Q: A tryptophan on a helix near the end of an HK97 gp10 family phage protein from Hyphomicrobiales stands out in this binding site. That protein is the target, and an 83-residue minibinder is the starting design.

Target: MANDGLDDLMKAFDRVKKAPRDAVLKALATSAESIASTQRALAPEDTGALKDSITVTLPGQSTPPYSQPGGNRVAGDNEVIITVGDTDTRYPHLVEYGTSKTDAQPFFWPGFRLQRKRAQQRIDRAGRKALRDAWDGKSSE

Starting binder: GLSEEEIDEIAIRLAYQFFQDMAGPNTEPEYRMTEAELRRFVESDDDDEDEEEELPPGTPATAPTTRRLAKQLYRKVRALLRR

How do the two fit together?

A: All structures and binding outcomes here come from prediction, with nothing measured experimentally. The binder's first and third helices lie against target helices, covering that tryptophan, W135, along with target L9, F13 and L131. Each mutant changes the binder and is compared with the reference, the best design so far, which is initially the starting sequence.

Q: What do P60G and L81I do?

A: Predicted binding is about the same, so the reference stays. Binder P60, in a short strand, has no stable target contact, and glycine only grazes target E79. On the third helix, isoleucine packs against target L9 as leucine does, a plausible match between similar hydrophobic side chains.

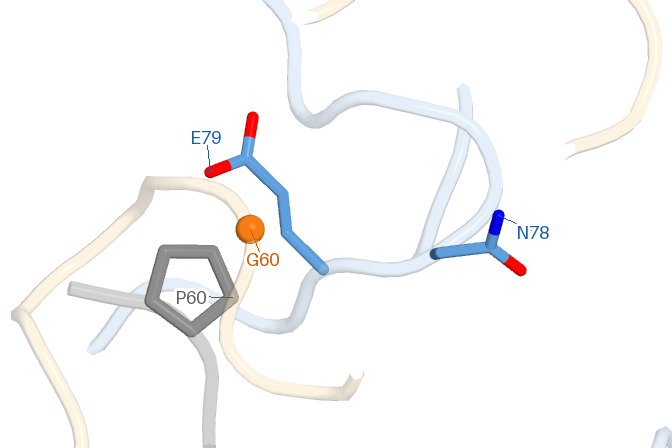
P60G near target N78 and E79, with the old side chain in gray, the new in orange and target residues in blue. The close-ups each come from a single predicted structure, whose polar contacts are dashed; a bond that most other predictions lack is treated as absent in the text.

Q: And E49Y with T65G?

A: The pair is predicted to weaken binding and is dropped. Binder T65, on the third helix, hydrogen-bonds to target Q120 and D124 and packs against I123, whereas glycine merely brushes D124. The backbone hydrogen bond from binder A23 to target N78 also goes. Loop residue E49 has only a marginal contact with target R128 to lose, so T65G is the likelier cause.

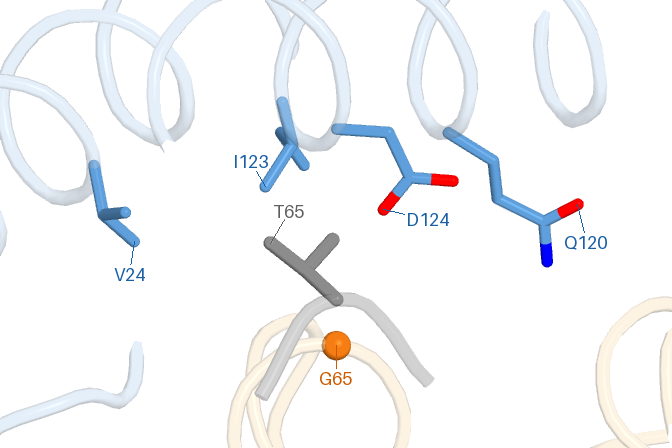
T65G with target V24, Q120, I123 and D124.

Q: How does A23E with K76P fare?

A: The calculation strongly disfavors it and finds no reliable bound arrangement. In the reference, binder A23 bonds to target N78 through its backbone, and K76 lies against target L131 and W135. Proline probably disrupts the third helix, although the glutamate may contribute too.

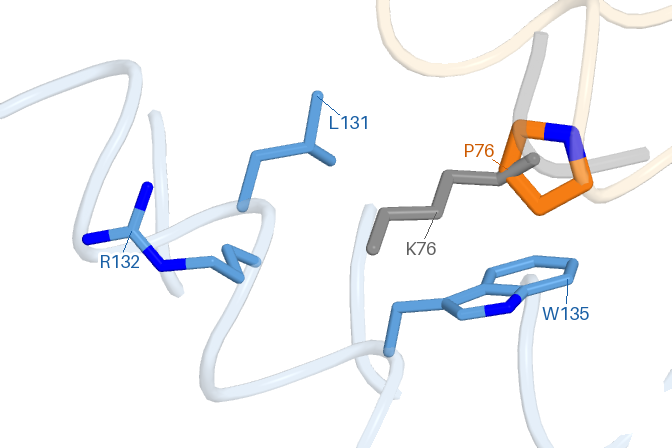
K76P with target L131, R132 and W135.

Q: What about R68H and L73E?

A: Computed binding goes down sharply, leaving the binder's placement uncertain. Both sit on the third helix, where R68 forms a salt bridge with target D124 and L73 nestles against target F13, V16 and W135. Histidine is shorter than arginine and mostly neutral, while glutamate brings charge into a hydrophobic patch. Either could be costly.

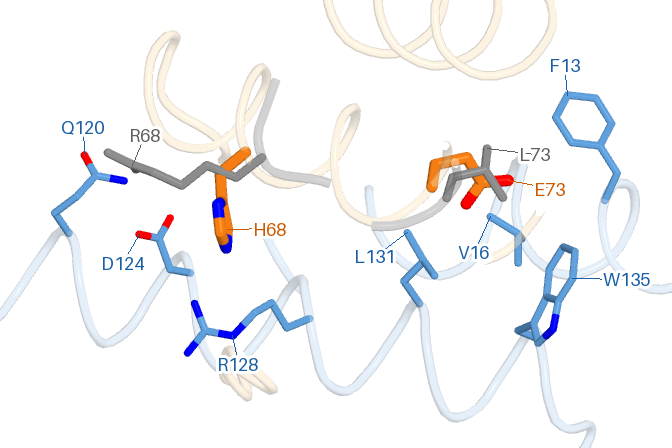
L73E and R68H, laid onto the reference pose, with target F13, V16, D124 and W135.

Q: Suppose L69A is combined with L81F?

A: That is expected to reduce affinity greatly, and no dependable pose emerges. Binder L69, on the third helix, rests against target G127, R128 and L131. Glycine's lack of a side chain presumably leaves a hollow that leucine fills and alanine cannot. Phenylalanine might also crowd target L9, which binder L81 contacts.

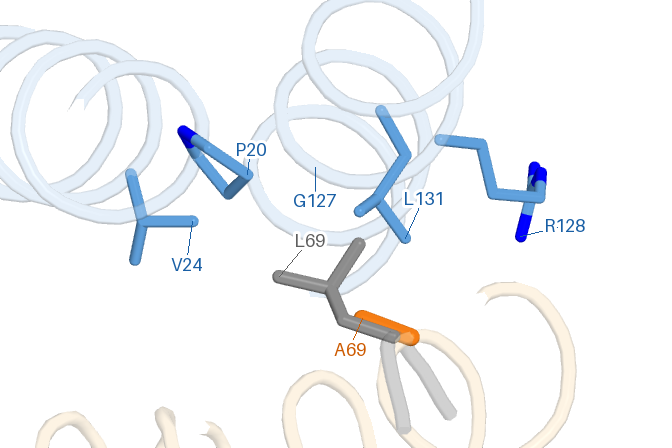
L69A with target G127, R128 and L131.

Q: What happens with L14V and Q17N on the first helix?

A: This mutant is disfavored by the calculation. Both side chains get shorter: V14 keeps target F13 but loses L9, and N17 no longer holds Q17's contact with F13. Binder L73 also loses target F13 and V16, and L81 loses target L9, suggesting that the two helices support each other's packing.

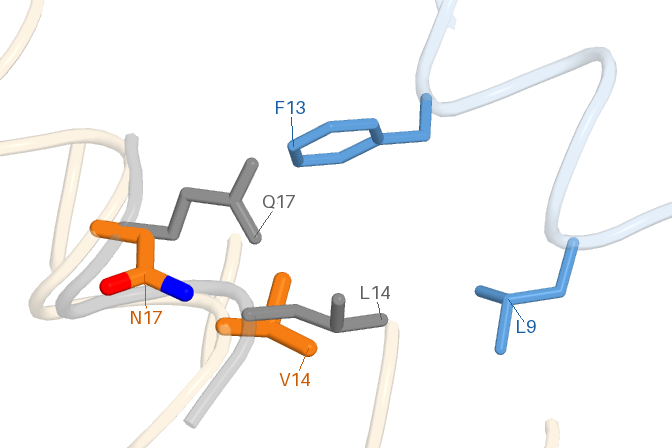
L14V and Q17N with target L9 and F13.

Q: And E54W with V77W?

A: A large loss of affinity is predicted, with no trustworthy model of the complex. Loop residue E54 only skims target R116, but V77, on the third helix, fits against target L9 and W135. Tryptophan may be too bulky there, though the two mutations cannot be separated.

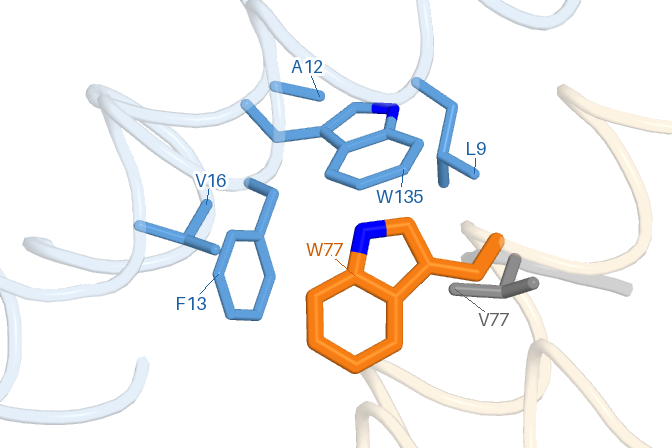
V77W with target L9, F13 and W135.

Q: What comes of R68K with L69Y?

A: They are predicted to weaken binding severely, and the model cannot place the binder with confidence. Lysine preserves the positive charge facing target D124. Tyrosine puts a large ring where leucine meets target G127, R128 and L131, making it the stronger suspect.

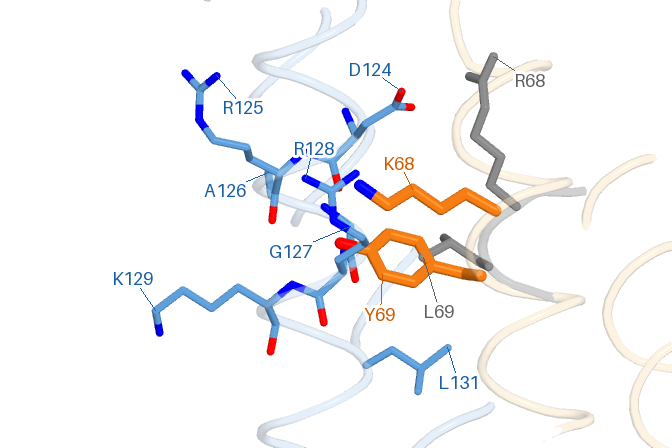
L69Y and R68K, laid onto the reference pose, with target D124, G127, R128 and L131.

Q: How about L80K alone?

A: Computed binding is essentially unchanged, and the mutation is not kept. Near the end of the third helix, lysine packs against target D8, L9 and W135 just as leucine does. Its carbon chain can probably supply that contact while its charge stays exposed to water.

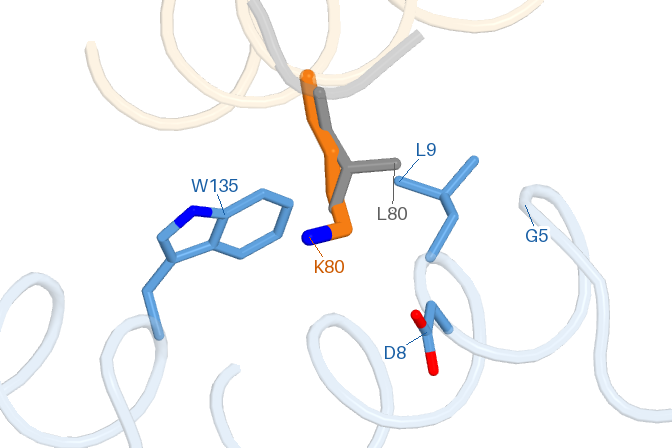
L80K with target D8, L9 and W135.

Q: What does G58P do in the binder's loop?

A: It is expected to leave affinity about level, so the reference stands. Glycine scarcely reaches target W109, while proline packs against both W109 and F112. However, binder Q72 loses its packing on target R128, and L73 loses target V16, perhaps offsetting the gain.

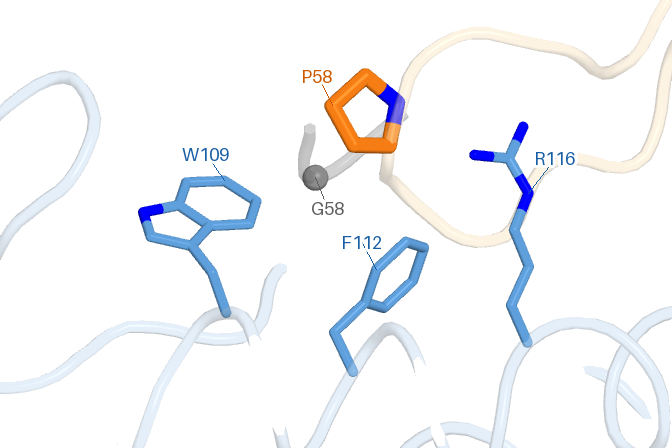
G58P, with the old binder laid onto the new pose, beside target W109, F112 and R116.

Q: And L80M?

A: The calculation shows no real preference, and leucine stays. Methionine keeps the contacts with target D8, L9 and W135. Together with the lysine result, this suggests the position accepts a range of long side chains.

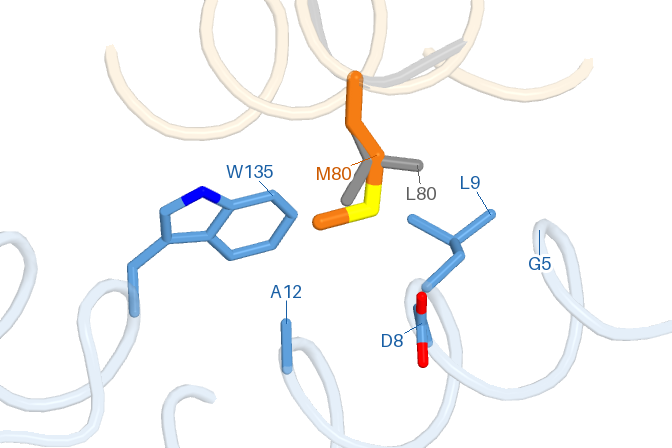
L80M with target D8, L9 and W135.

Q: What is the effect of E49L with V77T?

A: Predicted affinity hardly moves, and neither is adopted. Leucine at binder position 49 gives up glutamate's faint contact with target R128. Threonine, similar in shape to valine, retains target L9 but loses W135. Position 77 seems to tolerate some polarity if the side chain stays small.

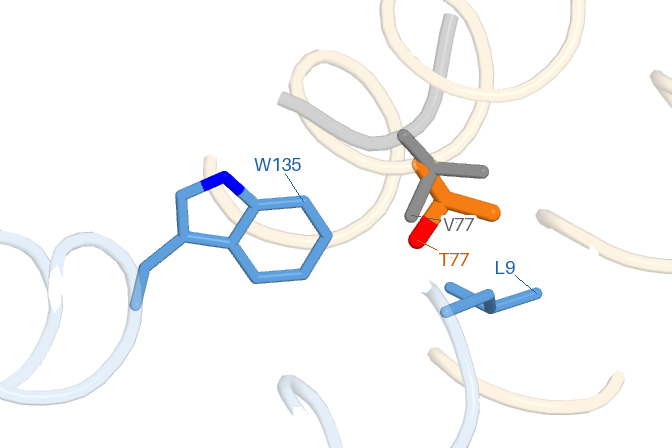
V77T with target L9 and W135.

Q: What if L69Y is paired with K76Y?

A: Computed binding drops steeply, with no credible bound structure. The reference packs L69 against target G127, R128 and L131, and K76 against target L131 and W135. Both mutants containing L69Y fare badly, which points toward crowding at position 69, although K76Y could add to it.

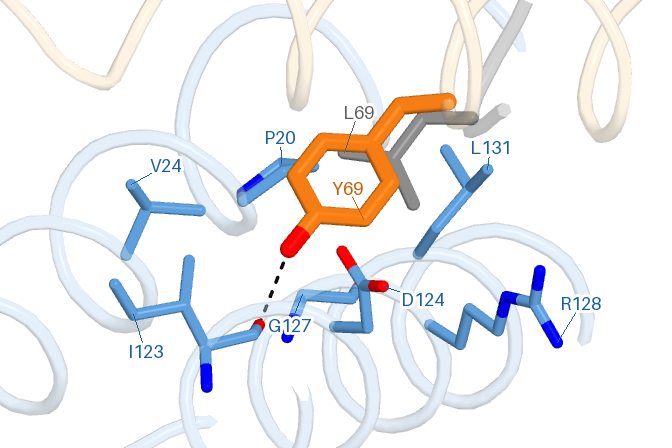
L69Y with target G127, R128 and L131.

Q: And R68K by itself?

A: No appreciable change in binding is predicted, so the starting design remains the reference. Lysine maintains the salt bridge with target D124, though binder L73 loses target V16. This implicates L69Y in the earlier pairing of the two.

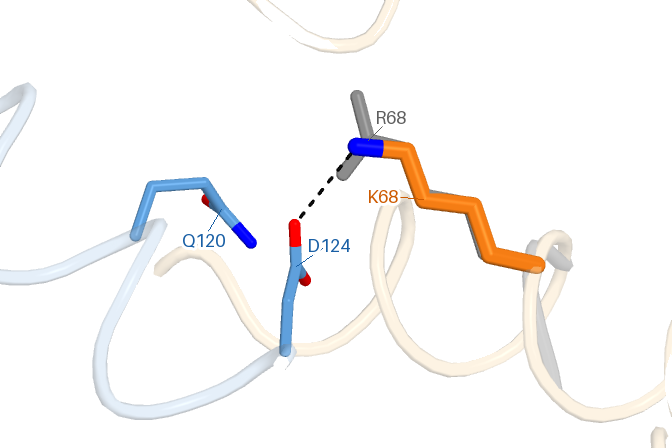
R68K with target Q120 and D124.

Q: What do P60I and T66I do?

A: They are predicted to strengthen binding, and this mutant becomes the reference. Neither original residue has a stable target contact. I60 now packs among target L28, A32, I35 and F112, and its backbone hydrogen-bonds to the backbone of target V80, on a strand. Isoleucine suits strands and hydrophobic pockets, and it has the backbone NH that proline lacks. Glycine has that NH too but gives no predicted gain, so the side chain probably matters.

I66, on the third helix, only grazes target N78. Elsewhere, binder Y31 gains packing and a hydrogen bond with target N78, and the backbone of P57 bonds to target R73. The contacts point to P60I, but no mutant isolates it.

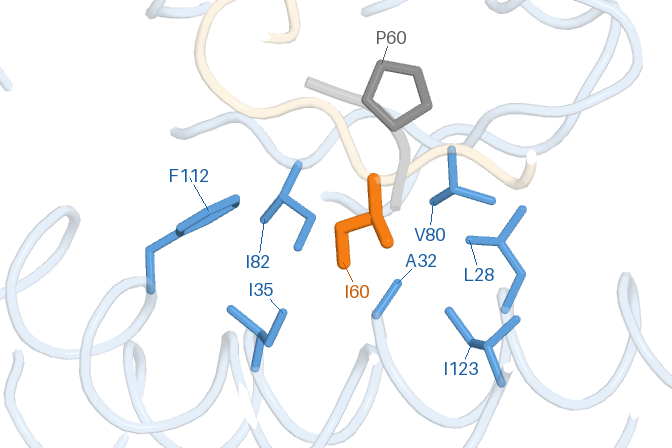
P60I with target L28, A32, I35, V80 and F112.

Q: What does A23L do on that background?

A: It is expected to enhance affinity and is carried forward. At the end of the first helix, leucine keeps alanine's backbone hydrogen bond to target N78. Binder T27 gains a hydrogen bond to N78, Y31 moves its bonding and packing from target N78 to E79, and P57 loses target W109. Leucine adds no target contact itself, so the contacts do not fully explain the gain; it may reposition the following loop.

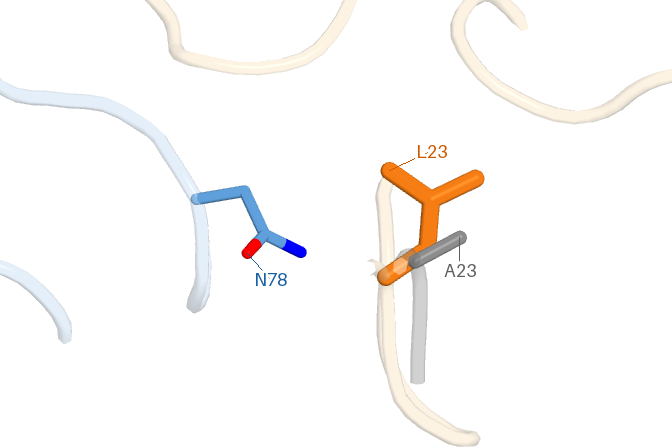
A23L with target N78.

Q: Which design is best overall?

A: The one carrying A23L, P60I and T66I. It has a confidently modelled interface, and its predicted binding is far stronger than the starting design's.

Final binder: GLSEEEIDEIAIRLAYQFFQDMLGPNTEPEYRMTEAELRRFVESDDDDEDEEEELPPGTIATAPTIRRLAKQLYRKVRALLRR

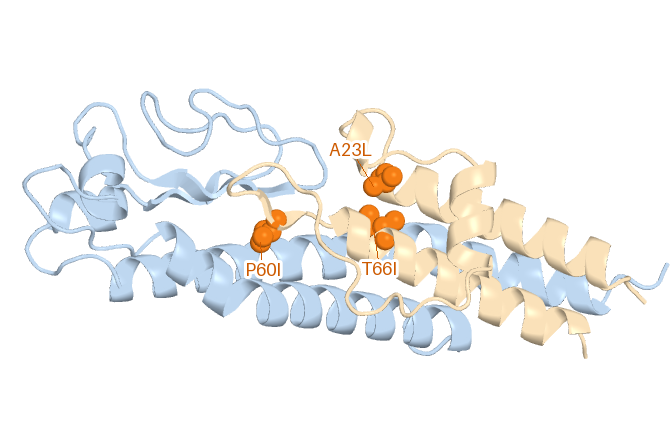
The final complex, with the target in pale blue, the binder in pale orange and side chains differing from the start as orange spheres.

Q: What does this target want from a binder?

A: The predictions favor hydrophobic coverage of target L9, F13, V16 and W135, supplied by binder L14, L73, V77 and L81, with Q17 long enough to reach target F13. Leucine appears to be the right size at position 69, against target G127 and L131. Beside it, they favor threonine at 65 for hydrogen bonds to target Q120 and D124, and arginine or lysine at 68 for the salt bridge to D124.

The best design also fills the target's L28, A32, I35 and F112 pocket with isoleucine at 60, pairs its backbone with target V80, and has leucine at 23 near polar contacts to target N78 and E79. Position 80 accepts leucine, methionine or lysine.

The changes to avoid are inferred from paired mutations: alanine or tyrosine at 69, tryptophan at 77, negative charge at 73, proline at 76 within the helix, and shortened side chains at 14, 17 and 65.